User: The target is a DUF1508 domain-containing protein from Flavobacterium: MFYKLFILGVFSIYRSKDGQYRFCFNSRKGKPLFTSSKFELRFECEDAVRVLQEAVGLLTFETTKNSDGSVTLVCQFATFLVKSRKFTTAFRQQKAVDELKRTAAKAEILDFSSALDVFPD

The starting binder is a nanobody: EVQLQASGGGFVQPGGSLRLSCAASGSTYGFLYLGWFRQAPGKEREFVSAIDLLYGNTSYYADSVKGRFTISRDNSKNTVYLQMNSLRAEDTATYYCAPRDYTSSGYSWDYWGQGTQVTVSS

Folding the sequences together gives this model.
Amino acid sequence: MFYKLFILGVFSIYRSKDGQYRFCFNSRKGKPLFTSSKFELRFECEDAVRVLQEAVGLLTFETTKNSDGSVTLVCQFATFLVKSRKFTTAFRQQKAVDELKRTAAKAEILDFSSALDVFPD
Amino acid sequence: EVQLQASGGGFVQPGGSLRLSCAASGSTYGFLYLGWFRQAPGKEREFVSAIDLLYGNTSYYADSVKGRFTISRDNSKNTVYLQMNSLRAEDTATYYCAPRDYTSSGYSWDYWGQGTQVTVSS
């Protein structure tokens, strides 16, 4: 049963220490590739995943060169953004983008957040 | 500035139904969501349901109300409805509607109008 989840990329929704929600897109091997900005409520994070899945064919990425020579990609939406892990080669960068574009629309969403949606303190 | 007015609450027996209305006093341009929240005495305010106004018409529900409550909007009016079916005692609360604005620099779910009381009791 769970082995099917590792054939495609996977979205993970989680709650950070400050009580806010994020999603992460993980590769088929479980590697975190892209991480979202924060959401106050779980449903906002769920809706952001849906928005990304519907827009996957139209994604554009802005490249930021870090001080250590690595590269980070940003994809900006109207109300949130996703930011890649750091990449040291153009090849690995392109593989992450390709995996997102190829698998995100059908990727399963795993929710690792707490049960009730309450406003964080 | 937009104000939201929740109405339609009342007394109902377990298993009964109510429909709540949330009317906006102005344009909802710039709203990402309109949402329903509730607060019972001595408890924290909790999310009930929301509808996405920017990216389509997708609806979201808290786990505790899925399958019993339905959110909808009237496109000809600035009004969102919450149809509440199969009501239970634990649904007793003051219900509020609130917007999520994507165009302001400071997002806040703090634009809570007057709530409407829902009491489910035998």

How does it sit, numbering each chain sequentially?

Advisor: Binder Tyr33, Phe47, Ala50, Tyr60 and Trp109 surround Phe43 on a target helix. Binder Tyr33 and Tyr60 also hydrogen-bond to target Asp47, while binder Arg100 pairs with target Glu40 and Glu44. All structures and outcomes here are computed, not measured.

User: The first step is L32G, D52M, Y55E and Y107H. The old residues touch target Thr79, Asp47 and Arg50, Val51, and faintly Glu40, respectively. Which binds more tightly, variant or parent?

Advisor: The parent, by a wide predicted margin. The variant cannot be placed reliably, and no single substitution can be blamed.

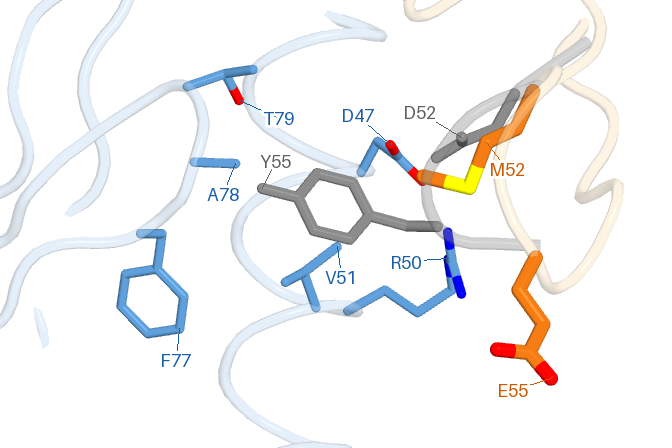
Y55E and D52M overlaid on the parent's pose near target Asp47, Arg50 and Val51, with old side chains gray, new ones orange and target residues blue. Throughout, dashed lines are the polar contacts of just the one model drawn; a bond that most other predictions lack is treated as absent in the text.

User: Binder Thr58 hydrogen-bonds to target Arg50, binder Tyr102 rests on target Thr79, and binder Ser105 has no steady partner. With T58A, Y102L and S105T, do we lose affinity?

Advisor: No, predicted affinity rises, and this becomes the parent. Ala58 still packs against target Arg50, Leu102 grazes target Ala78 and Thr79, and Thr105 stays free. The hydrogen bond appears dispensable, but these contacts don't explain the gain.

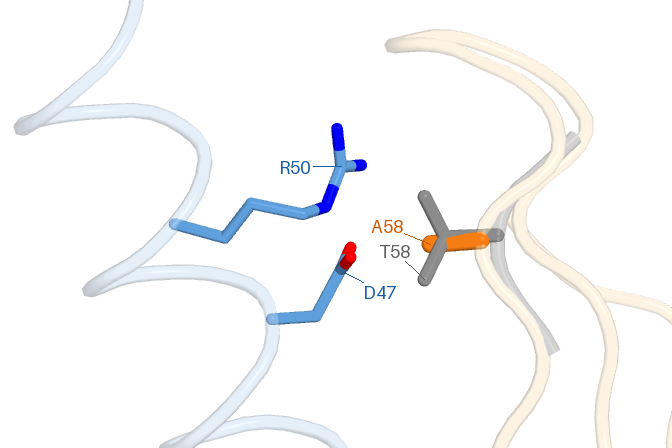
T58A beside target Asp47 and Arg50.

User: Binder Tyr107 brushes target Glu40 and Glu44. Is Y107P beneficial, detrimental or neutral?

Advisor: Detrimental, as modelled. Pro107 meets target Gln20, Lys38 and Phe39, with a backbone hydrogen bond to Glu40. However, the pose shifts and binder Leu32 and Tyr33 lose packing, which may outweigh those additions.

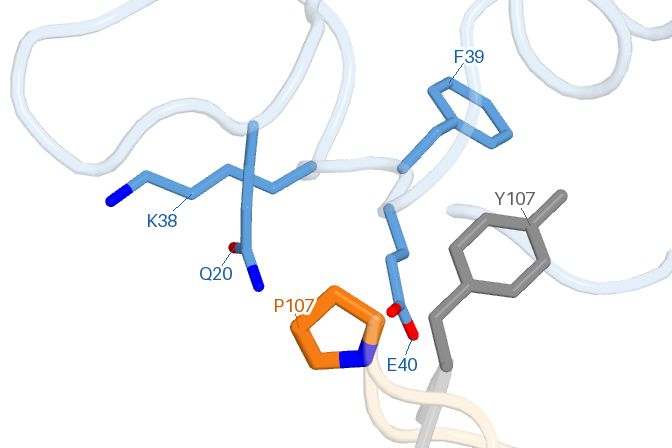
Y107P near target Gln20, Lys38, Phe39 and Glu40, with the parent overlaid on the new pose.

User: Binder Asp52 pairs with target Arg50 but lies against the target's like-charged Asp47. Does D52R bind more tightly?

Advisor: No, predicted binding is essentially unchanged, so the parent stays. Arg52 forms a salt bridge with target Asp47 and touches Val51. Packing lost at binder Leu32, Tyr33 and Tyr55 may cancel the better charge match.

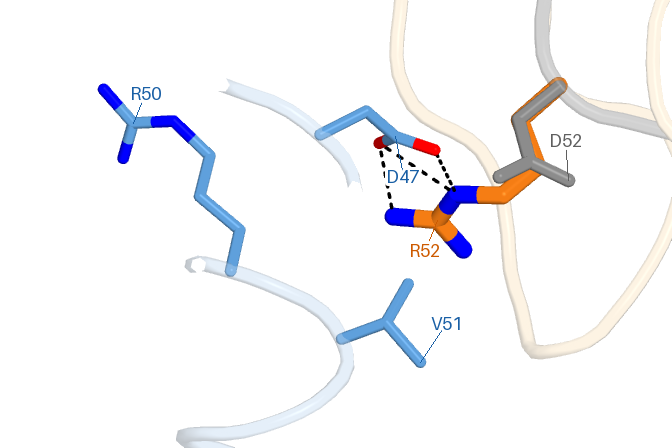
D52R beside target Asp47, Arg50 and Val51.

User: Next come Y33K, A50W, D52Y and Y107G. The first two positions pack on target Phe43, the third pairs with target Arg50, and the fourth skims target glutamates. Does variant or parent bind better?

Advisor: The parent is strongly favored in the prediction. The variant has no dependable pose; disrupted packing around target Phe43 is one possible cause.

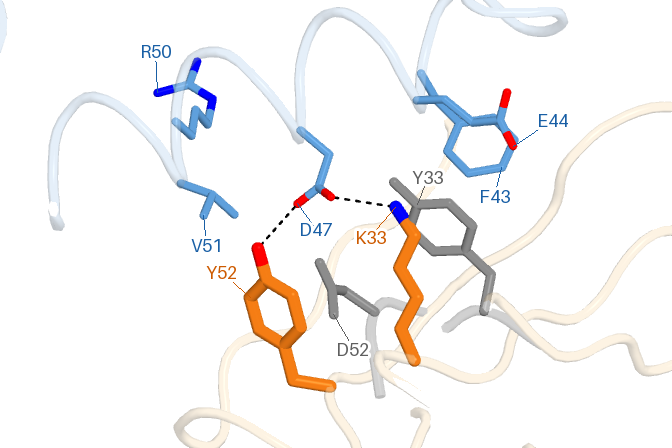
Y33K and D52Y near target Phe43, Asp47 and Arg50.

User: Binder Leu32 touches target Thr79, Asp52 pairs with target Arg50, and Arg100 now only grazes target Glu44. Do L32V, D52N and R100S cost affinity?

Advisor: Yes, predicted affinity falls sharply. Val32 keeps its contact and Asn52 hydrogen-bonds to target Asp47, but Ser100 holds nothing steadily. The pose shifts and contacts with target Arg50 are lost, which may contribute.

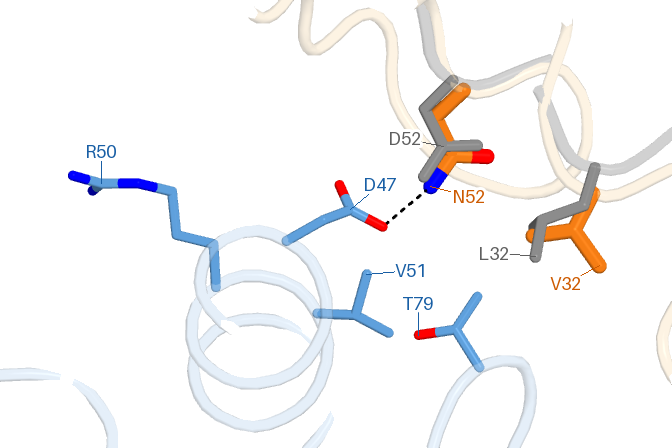
D52N and L32V near target Asp47, Arg50 and Thr79.

User: Binder Tyr33 grips the target helix, Leu54 has no steady contact, and Gly56 skims target Arg50. How would you label Y33R, L54I and G56F together?

Advisor: Strongly detrimental in the prediction, with no trustworthy pose. Losing the tyrosine's ring and hydrogen bond is a plausible cause, though not isolated.

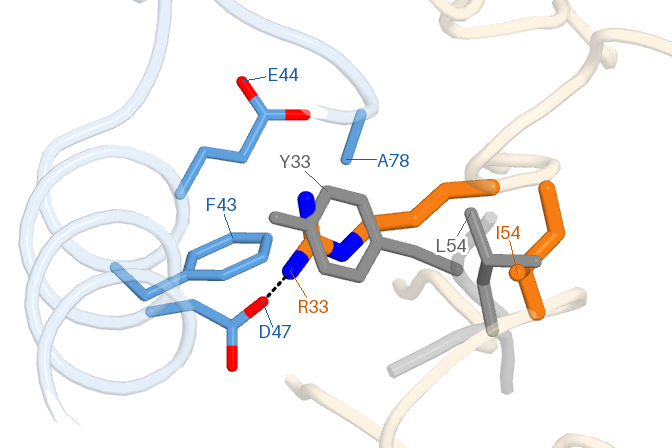
Y33R and L54I near target Phe43, Asp47 and Ala78.

User: Binder Ser104 makes no lasting target contact. Does S104D tighten binding?

Advisor: No, computed binding is far weaker. Asp104 also lacks a partner, and binder Tyr107 gains a hydrogen bond to target Glu44. The contacts don't explain the drop.

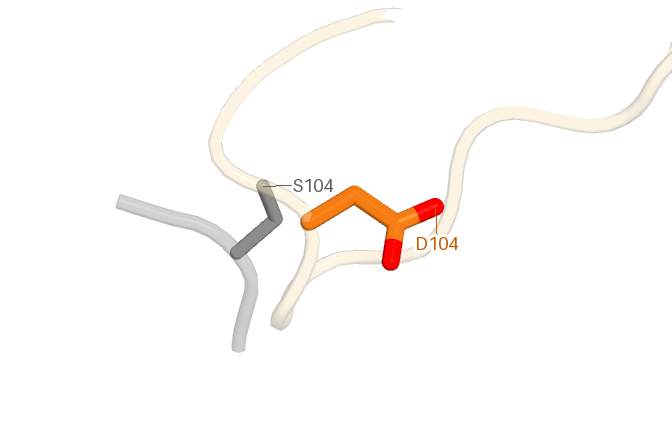
S104D, with no target residue close enough to draw.

User: Binder Leu32 rests on target Thr79. Which binds more tightly, L32Y or the parent?

Advisor: L32Y is predicted to, and becomes the parent. Tyr32 touches the same residue; its broad ring may cover that target loop better.

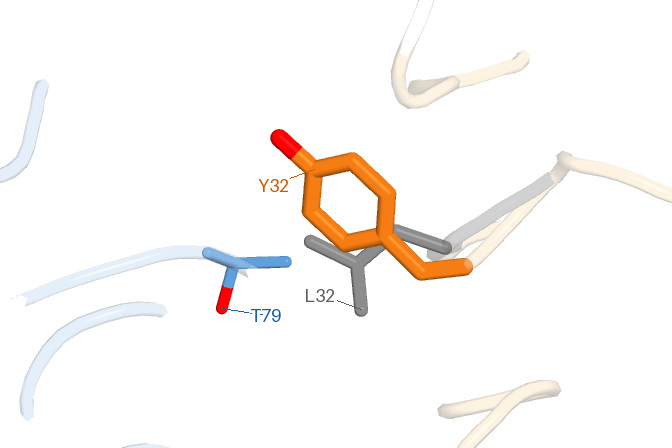
L32Y beside target Thr79.

User: Binder Asp52 and Tyr55 contact target Asp47, Arg50 and Val51 between them, Ser104 is free, and Tyr107 grazes target Glu40. With D52R, Y55L, S104D and Y107P, do we lose affinity?

Advisor: No, we gain predicted affinity, and all four carry forward. Arg52 pairs with target Asp47, Leu55 and Pro107 make only light contacts, and Asp104 stays free. Binder Tyr32 and Leu102 now pack against target Ala78. Three of these substitutions were neutral or harmful alone, so context seems to matter, but none can take the credit.

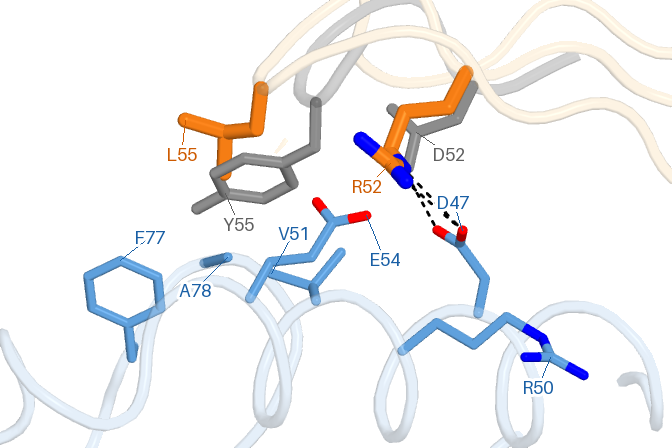
D52R and Y55L near target Asp47, Val51, Phe77 and Ala78.

User: Binder Leu55 lightly touches target Val51, Phe77 and Ala78. Is L55K beneficial, detrimental or neutral?

Advisor: Detrimental, as computed. Lys55 packs against target Ala78, but its charge may suit this nonpolar patch poorly.

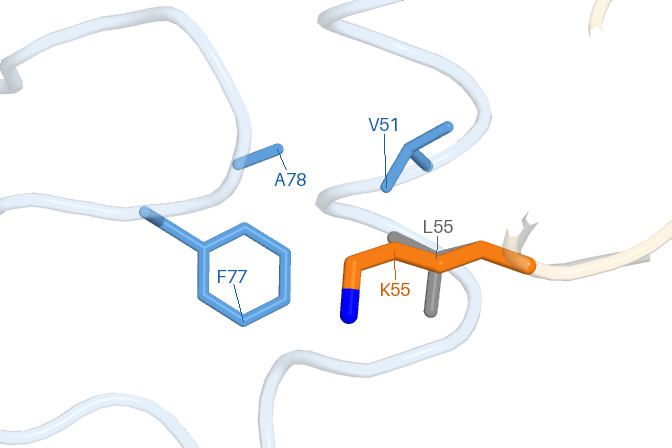
L55K beside target Val51, Phe77 and Ala78.

User: Binder Ala58 skims target Asp47, Arg100 bridges target Glu40 and Glu44, Leu102 meets target Ala78, and Thr105 is free. Do A58Q, R100A, L102F and T105N tighten binding?

Advisor: No, expected binding is much weaker, and no reliable pose emerges. Removing the arginine's salt bridges is a likely contributor.

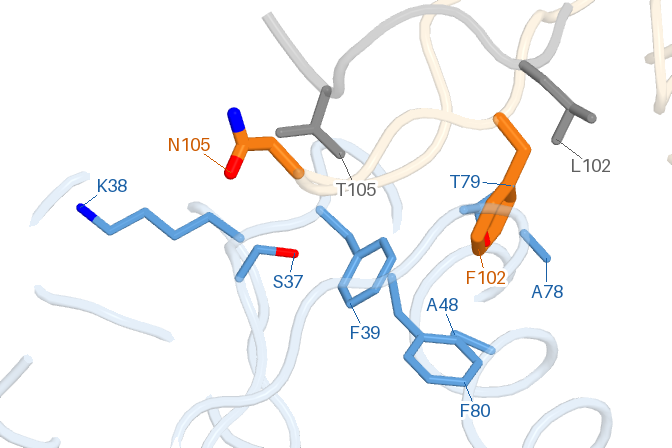
L102F and T105N overlaid on the parent's pose near target Phe39, Ala78 and Thr79.

User: Binder Tyr32 covers target Ala78 and Thr79. Which holds more tightly, Y32E or the parent?

Advisor: The parent, by far, in the prediction. Glu32 sits near target Asp47, suggesting repulsion, and binder Arg52 and Leu102 lose packing.

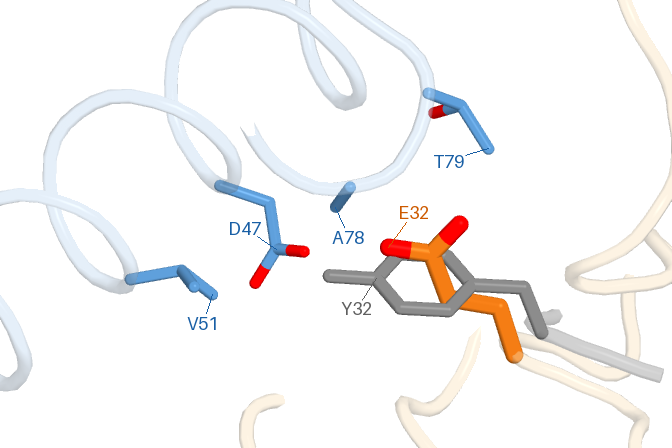
Y32E near target Asp47, Ala78 and Thr79.

User: Binder Tyr32 covers that loop, Tyr33 and Arg52 hold target Asp47, and Ser108 brushes target Glu40. Do Y32R, Y33L, R52Y and S108G cost affinity?

Advisor: Yes, modelled affinity drops steeply. The variant's placement is uncertain, perhaps because target Asp47 loses polar partners.

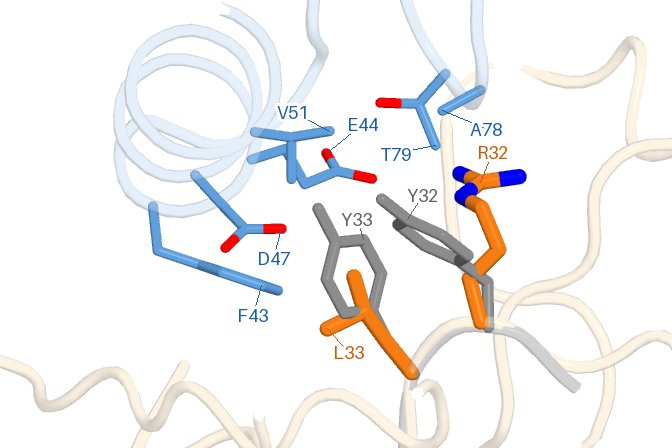
Y33L and Y32R overlaid on the parent's pose near target Phe43, Asp47 and Thr79.

User: Binder Asp101 has no steady target partner. Which label fits D101L?

Advisor: Neutral, as predicted, so the parent stays. Leu101 is also unengaged, and extra packing by binder Tyr33 and Pro107 brings no clear benefit.

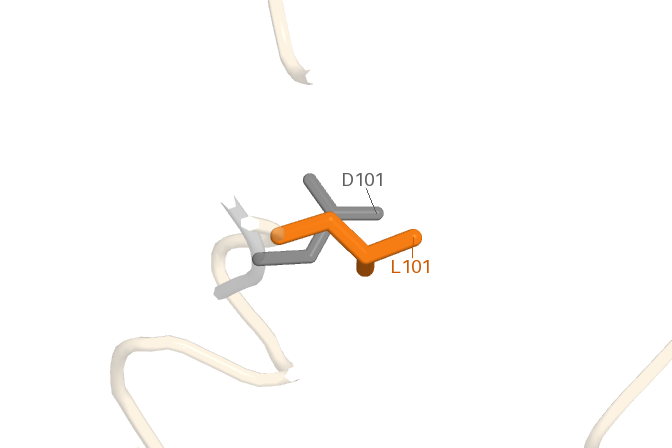
D101L, with no target residue near enough to show.

User: Binder Tyr32 lies on target Ala78 and Thr79, Ala58 grazes target Asp47, and Thr105 is free. Does a step with Y32W, A58P and T105I bind more tightly?

Advisor: No, predicted binding is weaker. Trp32 adds target Val51, Ile105 reaches target Gln76 and Leu81, and Pro58 keeps the light contact. Binder Tyr60 loses target Glu46, but the cause is unclear.

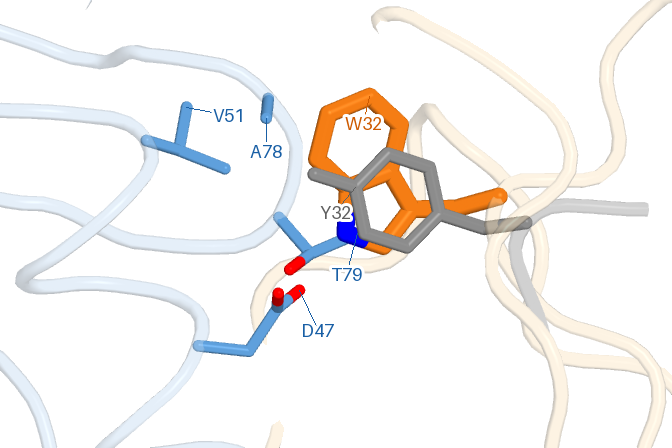
Y32W near target Val51, Ala78 and Thr79.

User: Which design is best overall?

Advisor: The one carrying L32Y, D52R, Y55L, T58A, Y102L, S104D, S105T and Y107P. Its interface is confidently modelled, and it is predicted to bind far better than the start: EVQLQASGGGFVQPGGSLRLSCAASGSTYGFYYLGWFRQAPGKEREFVSAIRLLLGNASYYADSVKGRFTISRDNSKNTVYLQMNSLRAEDTATYYCAPRDLTDTGPSWDYWGQGTQVTVSS

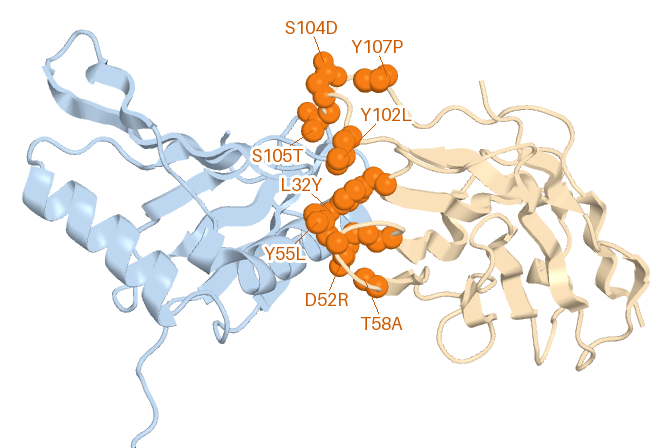
The final complex, with the target pale blue, the binder pale orange and substituted side chains as orange spheres.

User: What does this target want from a binder?

Advisor: The predictions favor a largely aromatic cradle for target Leu41 and Phe43, built from binder Tyr33, Phe37, Phe47, Tyr60, Trp109 and the small Ala50, with both tyrosines hydrogen-bonding to target Asp47. Complementary charges surround it: binder Arg100 for target Glu40 and Glu44, binder Asp63 for target Arg42, and binder Arg52 for target Asp47, though that arginine gave no gain alone. Against the target's Ala78 and Thr79 loop, they favor tyrosine at binder position 32, with Leu102 alongside.

They disfavor glutamate at binder position 32 and lysine at 55. Every variant replacing binder Tyr33 or Arg100 fared far worse, always alongside other substitutions, so keeping both is prudent. Added contacts alone do not ensure better predicted binding.